Target, a fibronectin type-III domain-containing protein from Sphingobacteriaceae (possibly a single domain of it): MARVKNGVNGTVSGKVGPSVFCKWKDIYYVRSLPRIKKNRKPTSGQRKNQSKFAFMQECLSSIVPFVRLGFMQYAPNRTGHNSAMSYNLRESVVFEGEHYRLDYEKFAISRGLPSPVSSAEVNQEDGHVIIRWKVDTVFRQKHGERMFRCIALLYPDNSVNPVNKVGVLQDSYLEDCEQIISLEQVPDGTTYHVYLAFLASDGSNISTDSVYLGEIIKASILSEHLR

Starting design, an 85-residue minibinder: MEELKKELEELEEEFKELLKKIQKGDPRDYTDELKDLKAEMNKLLEKLNNEHEKEKDPENKKELSRMMSDDFVAQVVIKHILESA

Co-folded model of the target and the binder:
Amino acid sequence: MARVKNGVNGTVSGKVGPSVFCKWKDIYYVRSLPRIKKNRKPTSGQRKNQSKFAFMQECLSSIVPFVRLGFMQYAPNRTGHNSAMSYNLRESVVFEGEHYRLDYEKFAISRGLPSPVSSAEVNQEDGHVIIRWKVDTVFRQKHGERMFRCIALLYPDNSVNPVNKVGVLQDSYLEDCEQIISLEQVPDGTTYHVYLAFLASDGSNISTDSVYLGEIIKASILSEHLR
Amino acid sequence: MEELKKELEELEEEFKELLKKIQKGDPRDYTDELKDLKAEMNKLLEKLNNEHEKEKDPENKKELSRMMSDDFVAQVVIKHILESA
């Protein structure tokens, strides 16, 4: 029964395409991607001549705020977005026969100071992802007076359908050693690649190298839950 | 510095309210509000930068830098929403 339409009949805002969940400070927001930009060319399937450049633009298009901030100081004569394009075109694209794919281990959302993270772990609990880390002591000695804020991104494995990207800008501090990210609005079974970086909030706007923390799968632990 | 801090807090609160509306609706309905807010944030960033250049107290200078960073990141988010709408 199409209920909950108690909100509105005829005003259908059903899931239509990928959305981006971003947290800015203490509030999440969701943005649906415009359908008109996704006018797929139905003909001839995959364009075997898709340029490496076009491929990378598609990989970055929905995470522009993250890479803009993460690469802002990477090259003084380039925008953060252009720097992210240049870096990742060189480092994170793999050509497999007729198509490009992303090498998630080499993909970077930020480049700057060496990463402050000496170790990290990613856990799931009650519909949340919890990233915990330890701060490298050399980094703390050199930069401990600076204030760093977290940039974290869960980048979905692009295997089948568009899935929401989830990220955090300027939430936890480096010394909190923890960032919590809600996945409550994400379908079970979604595979995410986890990235962690930091941005200085001391006027320099310098960032740290992002680290790849591996994959997580949104828990559907009870796929056979008979209890 | 208190006046600038209050101005930033007011603009940030306005942005939070816009984000709540965008969550419930279509960002394309708020394009003019977002553009106006970004312009106000940019004007505030210029004021903050001018005060930062004049400021001699290290702690006040740090606080101005923090406010400038918050202002700038908010503008990056607004720009992204506008480009995606």

The site combines target strands carrying Trp24, Ile27, Tyr29 and Arg31, a helical stretch carrying Pro65, Arg68 and Leu69, and loop residues including Lys25, Gln170 and Ser201. The binder meets it with helices 1 and 3. All structures and binding effects here are predicted by computation, not measured in a laboratory. Each trial mutates the binder and is compared with the parent sequence, the best design so far.

Q: Binder Phe72 rests on target Leu69 and Met72, and binder His80 on target Pro65. What does Phe72→Tyr + His80→Gln do?

A: The pair is predicted to destabilize the complex, and no reliable pose emerges. The added hydroxyl may suit its greasy neighbours poorly, or the histidine ring may be missed.

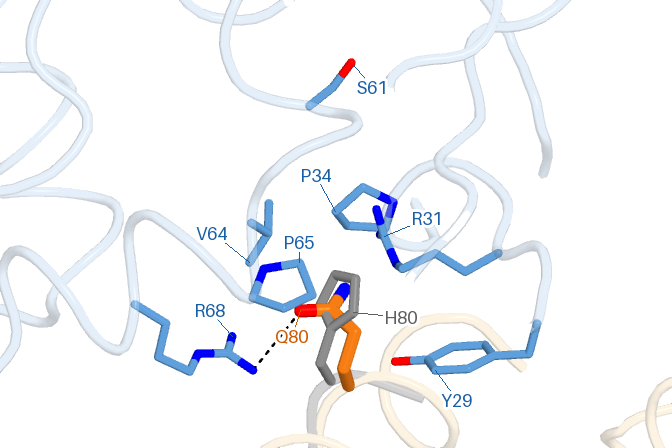
His80→Gln near target Tyr29, Arg31 and Pro65, with the old side chain gray, the new one orange and target residues blue. Only one of the repeated predictions is pictured each time, with dashes for its possible hydrogen bonds; some don't hold up in repeat predictions, and the text doesn't count them.

Q: Binder Asp70 and Glu83 form salt bridges with target Lys25 and Arg68, respectively. How does Asp70→Glu + Glu83→Ser fare?

A: Predicted stability is about the same, so the parent sequence stays. Glu70 holds target Lys25 and also reaches Arg149 and Ser201, while Ser83 hydrogen-bonds to target Arg31. These gains may simply offset the lost bridge to Arg68.

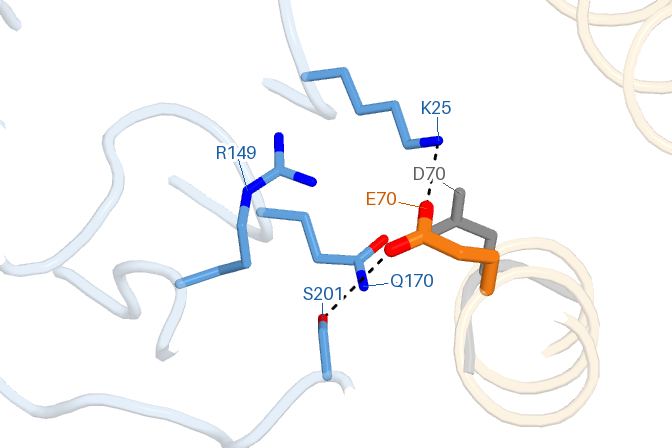
Asp70→Glu with target Lys25, Arg149, Gln170 and Ser201.

Q: Binder His80 lies against target Pro65, and binder Ser84 hydrogen-bonds to target Arg31. What comes of His80→Asp + Ser84→Ala?

A: The complex is predicted to be about as stable as before, and neither mutation is kept. Asp80 forms a salt bridge with target Arg31, perhaps making up for the hydrogen bond that alanine cannot supply.

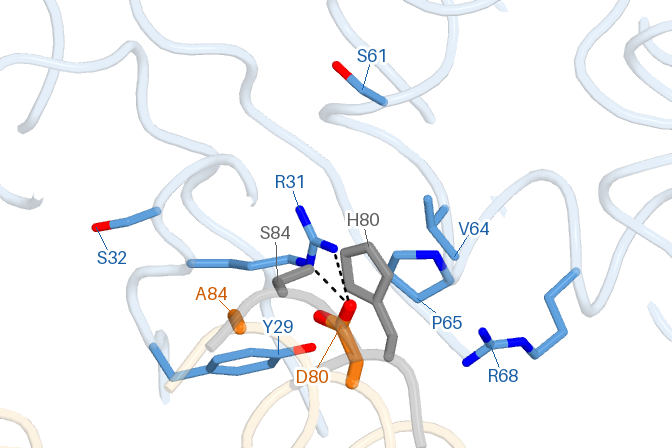
His80→Asp + Ser84→Ala beside target Tyr29, Arg31 and Pro65.

Q: Binder Lys62 grazes target Glu145, and binder Glu83 pairs with target Arg68. What about Lys62→Pro + Glu83→Lys?

A: This trial is predicted to destabilize the complex greatly, leaving no dependable pose. Proline could disrupt helix 3, and lysine puts a positive charge near target Arg68, which may be harder to tolerate than the earlier neutral serine.

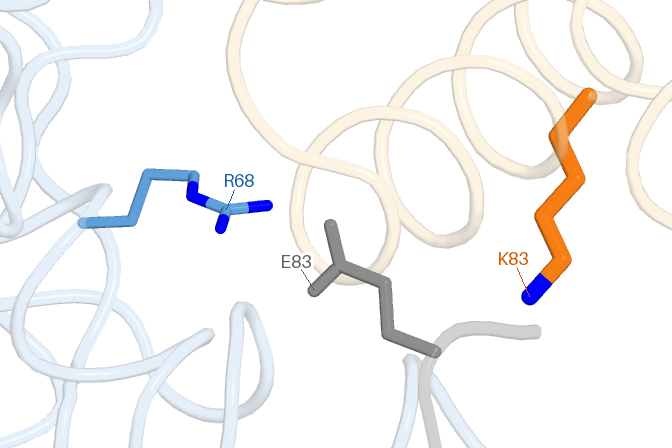
Glu83→Lys, laid onto the parent's pose, with target Arg68.

Q: Binder Ala74 touches target Trp24, and binder Val76 touches target Pro65 and Leu69. What follows from Ala74→Met + Val76→Arg?

A: A large destabilization is predicted, with the binder's placement uncertain. Arginine brings a charge to a nonpolar contact close to target Arg68, a plausible cause, although methionine may contribute.

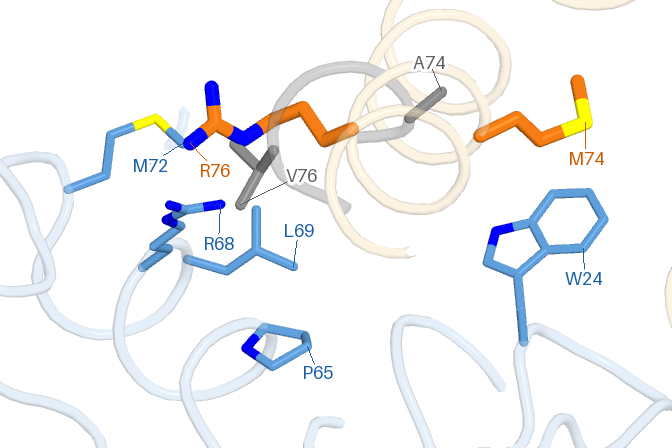
Ala74→Met + Val76→Arg with target Trp24, Pro65, Arg68 and Leu69.

Q: Binder Ser69 sits against target Ser201, and binder Ala74 against target Trp24. What is the effect of Ser69→Gln + Ala74→Leu?

A: Together they are predicted to stabilize the complex, and both enter the parent sequence. Gln69 hydrogen-bonds to target Gln170, Ser201, Asn205 and the backbone of Ala200, while Leu74 lies on target Trp24. The longer amide probably reaches partners that serine cannot, and leucine offers the indole ring more nonpolar surface. Their separate shares are unknown.

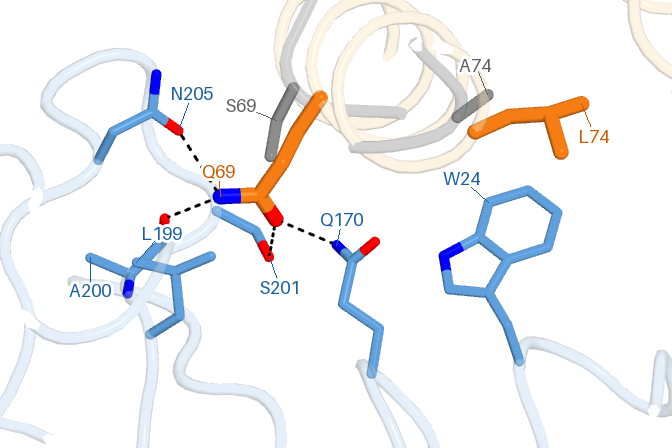
Ser69→Gln + Ala74→Leu with target Trp24, Gln170, Ala200, Ser201 and Asn205.

Q: Binder Lys24 has no lasting target contact, and binder Arg66 only brushes target Met147 and Ser201. Does Lys24→Glu + Arg66→Ser matter?

A: It is predicted to destabilize the complex, and the binder shifts. Glu24 makes no stable contact either, and Ser66 just skims target Ser201. Such sparse contacts do not explain the loss.

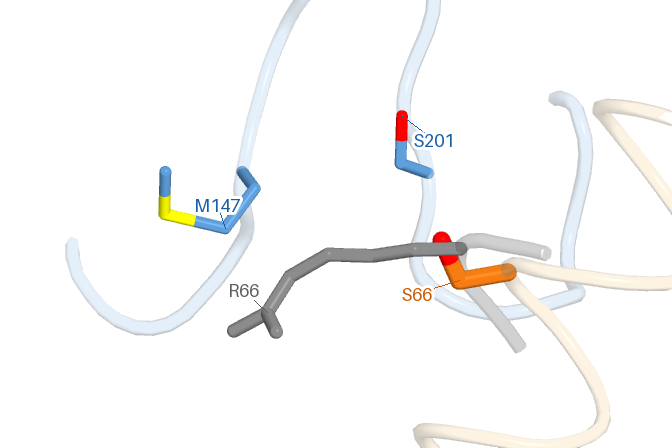
Arg66→Ser near target Met147 and Ser201.

Q: Binder Val77 contacts target Tyr29, and binder Ser84 hydrogen-bonds to target Arg31. What happens with Val77→Leu + Ser84→Ala?

A: The prediction is a stabilized complex, and both mutations are carried forward. Leu77 nestles among target Trp24, Tyr29 and Pro65, and its backbone hydrogen-bonds to Tyr29. Ala84 still touches target Arg31, and binder His80 gains hydrogen bonds to target Tyr29 and the Ser61 backbone. Better filling of the hydrophobic patch by leucine is a likely reason, though it is not tested alone.

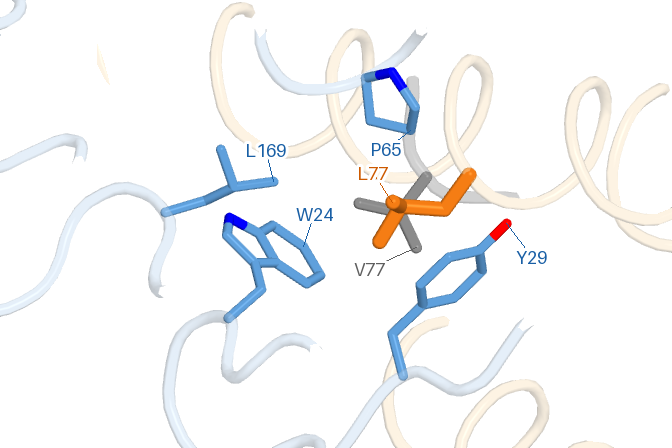
Val77→Leu among target Trp24, Tyr29, Pro65 and Leu169.

Q: Binder Lys16 leans on target Ile27, while binder Arg28, in helix 2, has no regular partner on the target. How does Lys16→Met + Arg28→Tyr turn out?

A: It is predicted to destabilize the complex severely, and the pose moves. Met16 still meets target Ile27, and Tyr28 finds no steady partner. Binder Phe15 leaves target Tyr29, and binder Asp70 loses packing against target Trp24 and Lys25. Why the binder moves is unclear from the contacts.

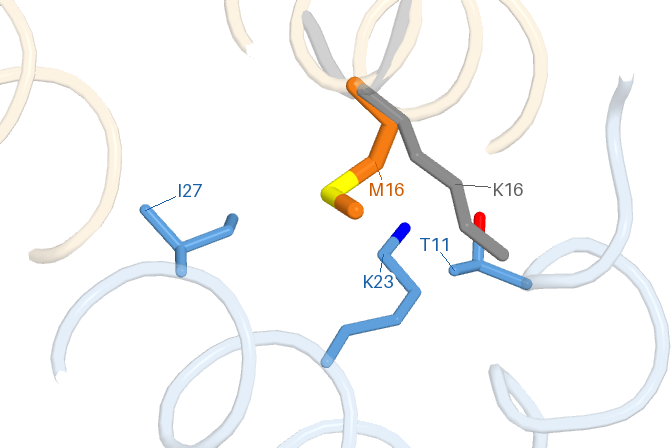
Lys16→Met with target Thr11, Lys23 and Ile27, the old binder laid onto the new pose.

Q: Binder Phe15 covers target Ile27 and Tyr29, and binder Arg28 has no consistent contact. What does Phe15→Arg + Arg28→Ile bring?

A: Strong destabilization is predicted, without a trustworthy pose. A charged group probably substitutes poorly for a ring on this nonpolar surface. However, both trials that replace Arg28 fare badly, so its loss may matter too.

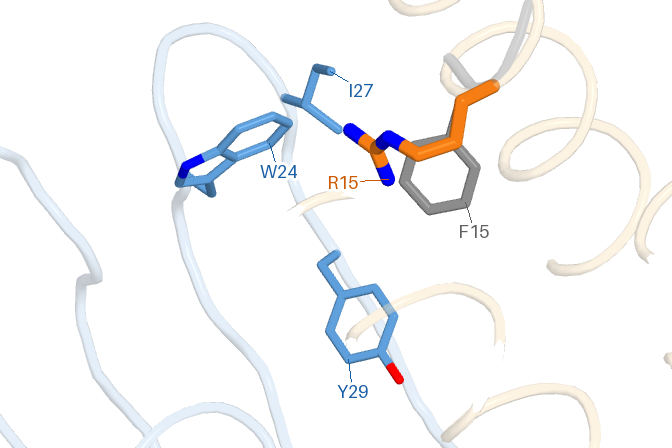
Phe15→Arg, laid onto the parent's pose, with target Trp24, Ile27 and Tyr29.

Q: Binder Phe15 lies on target Ile27 and Tyr29, and binder Gln69 hydrogen-bonds to target Gln170, Asn205 and the Ala200 backbone. What about Phe15→Met + Gln69→Asp?

A: These mutations are predicted to destabilize the complex sharply, and the pose is unresolved. Aspartate is shorter than glutamine and cannot donate hydrogen bonds, so it may fail to sustain the network. Methionine also gives up the flat aromatic face.

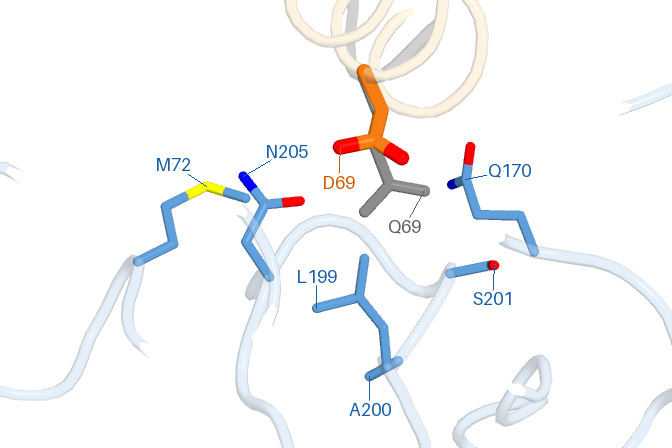
Phe15→Met + Gln69→Asp, laid onto the parent's pose, showing position 69 with target Gln170, Ala200, Ser201 and Asn205.

Q: Binder Gln23 touches target Val30, and binder Leu77 sits among target Trp24, Tyr29 and Pro65. Where does Gln23→Ser + Leu77→Phe lead?

A: The complex is predicted to be destabilized. Phe77 extends to target Cys22 and Leu169 but loses the backbone hydrogen bond to Tyr29, and Ser23 has no lasting contact. Binder Phe15 also parts from target Tyr29. The bulkier ring may unsettle its neighbours, so touching more residues need not mean fitting better.

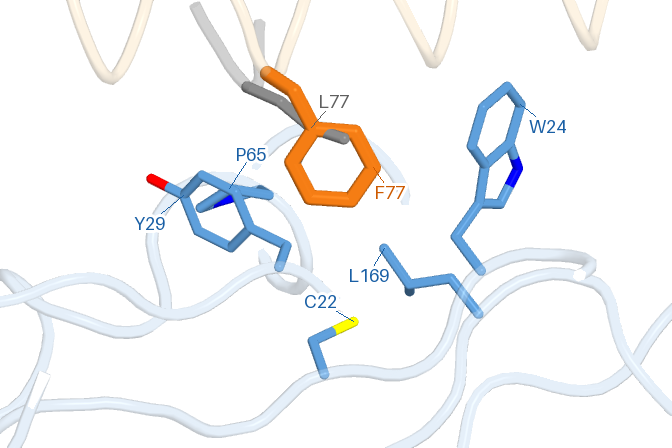
Leu77→Phe with target Cys22, Trp24, Tyr29, Pro65 and Leu169.

Q: Binder Leu74 and Leu77 both meet target Trp24, and Leu77 also meets target Tyr29 and Pro65. What does Leu74→Met + Leu77→Lys do?

A: It is predicted to destabilize the complex heavily, and no convincing pose remains. Burying lysine's charge in a hydrophobic patch is probably costly. Met74 has now appeared in two poor variants, each time with a new positive charge, so its own effect is unknown.

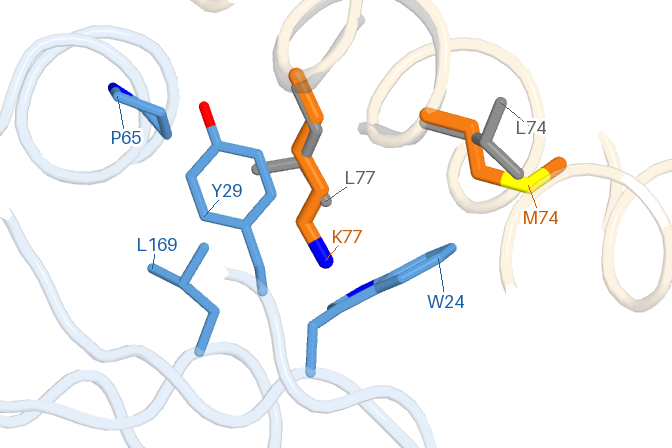
Leu74→Met + Leu77→Lys, laid onto the parent's pose, with target Trp24, Tyr29, Pro65 and Leu169.

Q: Binder Val76 contacts target Pro65 and Arg68, and binder Ala84 contacts target Arg31. How does Val76→Leu + Ala84→Leu compare?

A: This pair is predicted to stabilize the complex and joins the parent sequence. Leu76 lies against target Arg68 and Leu69, and Leu84 against target Arg31. Arginine has a nonpolar stalk, which leucine may cover better than smaller residues do. Further along helix 3, binder Lys62 gains contact with target Met147, and binder Arg66 and Gln69 with target Arg149.

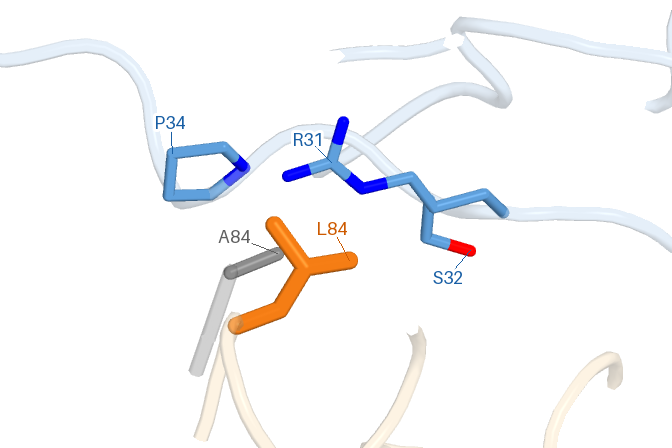
Ala84→Leu beside target Arg31, Ser32 and Pro34.

Q: Binder Arg66 rests against target Arg149, and binder Ile81 against target Tyr29. What results from Arg66→Thr + Ile81→Trp?

A: Destabilization is the predicted result. Trp81 spreads over target Tyr29, Val30 and Arg31, but binder His80 loses its hold on Arg31, and Thr66 only grazes the target. Tryptophan may crowd this edge, or shortening position 66 may hurt, as it may have with serine.

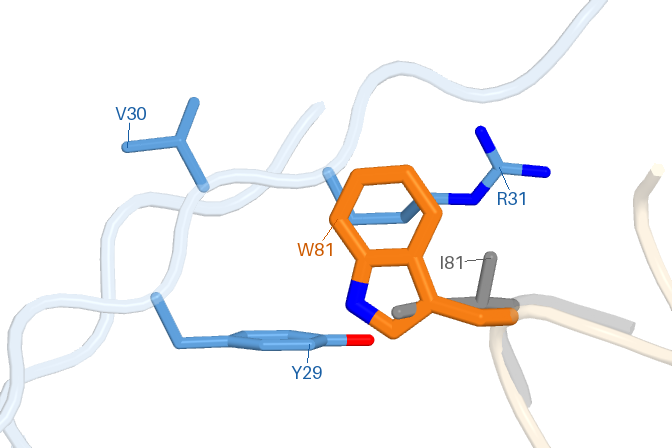
Ile81→Trp with target Tyr29, Val30 and Arg31.

Q: Binder Gln69 hydrogen-bonds to target Arg149, Gln170, Ser201, Asn205 and the Ala200 backbone, while binder Leu84 lies on target Arg31. What about Gln69→Arg + Leu84→Gln?

A: The trial is predicted to destabilize the complex greatly, and the binder is displaced. Arg69 touches target Gln170 but keeps only the hydrogen bond to Asn205, and Gln84 comes away from target Arg31. Arginine is probably too long for this polar niche, and its charge may sit badly near target Arg149.

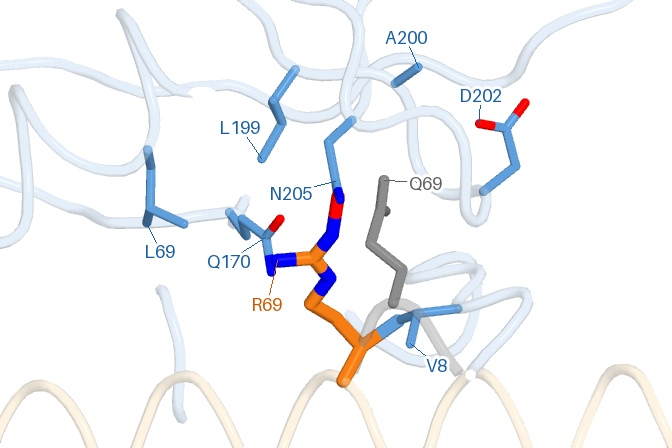
Gln69→Arg with target Gln170, Leu199, Ala200, Asp202 and Asn205.

Q: Binder Gln69 engages the polar cluster around target Gln170, and binder Leu77 contacts target Trp24, Tyr29 and Pro65. What happens when Gln69→Ser + Leu77→Val restores their starting residues?

A: A large destabilization is predicted. Ser69 hydrogen-bonds only to target Gln170, and Val77 loses target Pro65 and the backbone bond to Tyr29. Both side chains appear too short, which fits the earlier gains without showing which matters more.

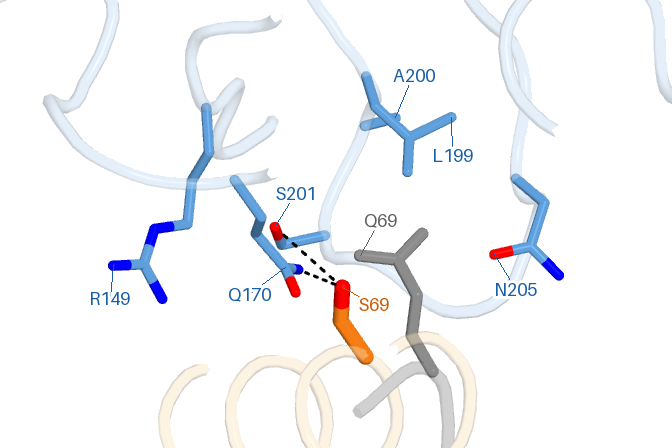
Gln69→Ser with target Arg149, Gln170, Ala200, Ser201 and Asn205.

The best design carries Ser69→Gln + Ala74→Leu + Val76→Leu + Val77→Leu + Ser84→Leu. It has a confidently modelled interface and is predicted to form a far more stable complex than the starting design.

Final sequence: MEELKKELEELEEEFKELLKKIQKGDPRDYTDELKDLKAEMNKLLEKLNNEHEKEKDPENKKELSRMMQDDFVLQLLIKHILELA

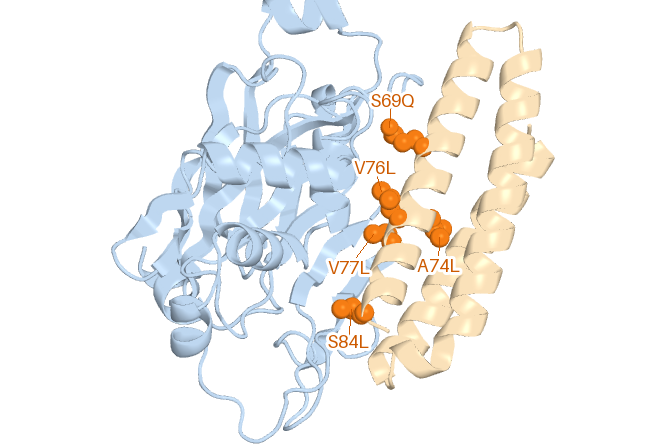
The whole final complex, with the target pale blue, the binder pale orange and side chains that differ from the start as orange spheres.

Against this target, the predictions favor a largely nonpolar face on binder helix 3 beside a polar anchor, although mutations always come in pairs, so single-position preferences are inferences. The anchor is glutamine at binder position 69, whose amide reaches target Arg149, Gln170, Ala200, Ser201 and Asn205. Leucine suits binder position 77, among target Trp24, Tyr29 and Pro65, as well as position 74 on target Trp24, and positions 76 and 84 along target Arg68 and Arg31. The favored design also keeps binder Phe15 and Phe72 on hydrophobic surfaces, an acid at 70 facing target Lys25 and Arg149, and His80 hydrogen-bonded to target Tyr29 and Arg31.

The predictions disfavor variants with positive charges at binder positions 15, 76, 77 or 83, a shorter or charged residue at 69, large aromatics at 77 or 81, or proline in helix 3. They also counsel care with binder Arg28 and Arg66, since every variant replacing either is predicted to be less stable, despite their limited contact with the target.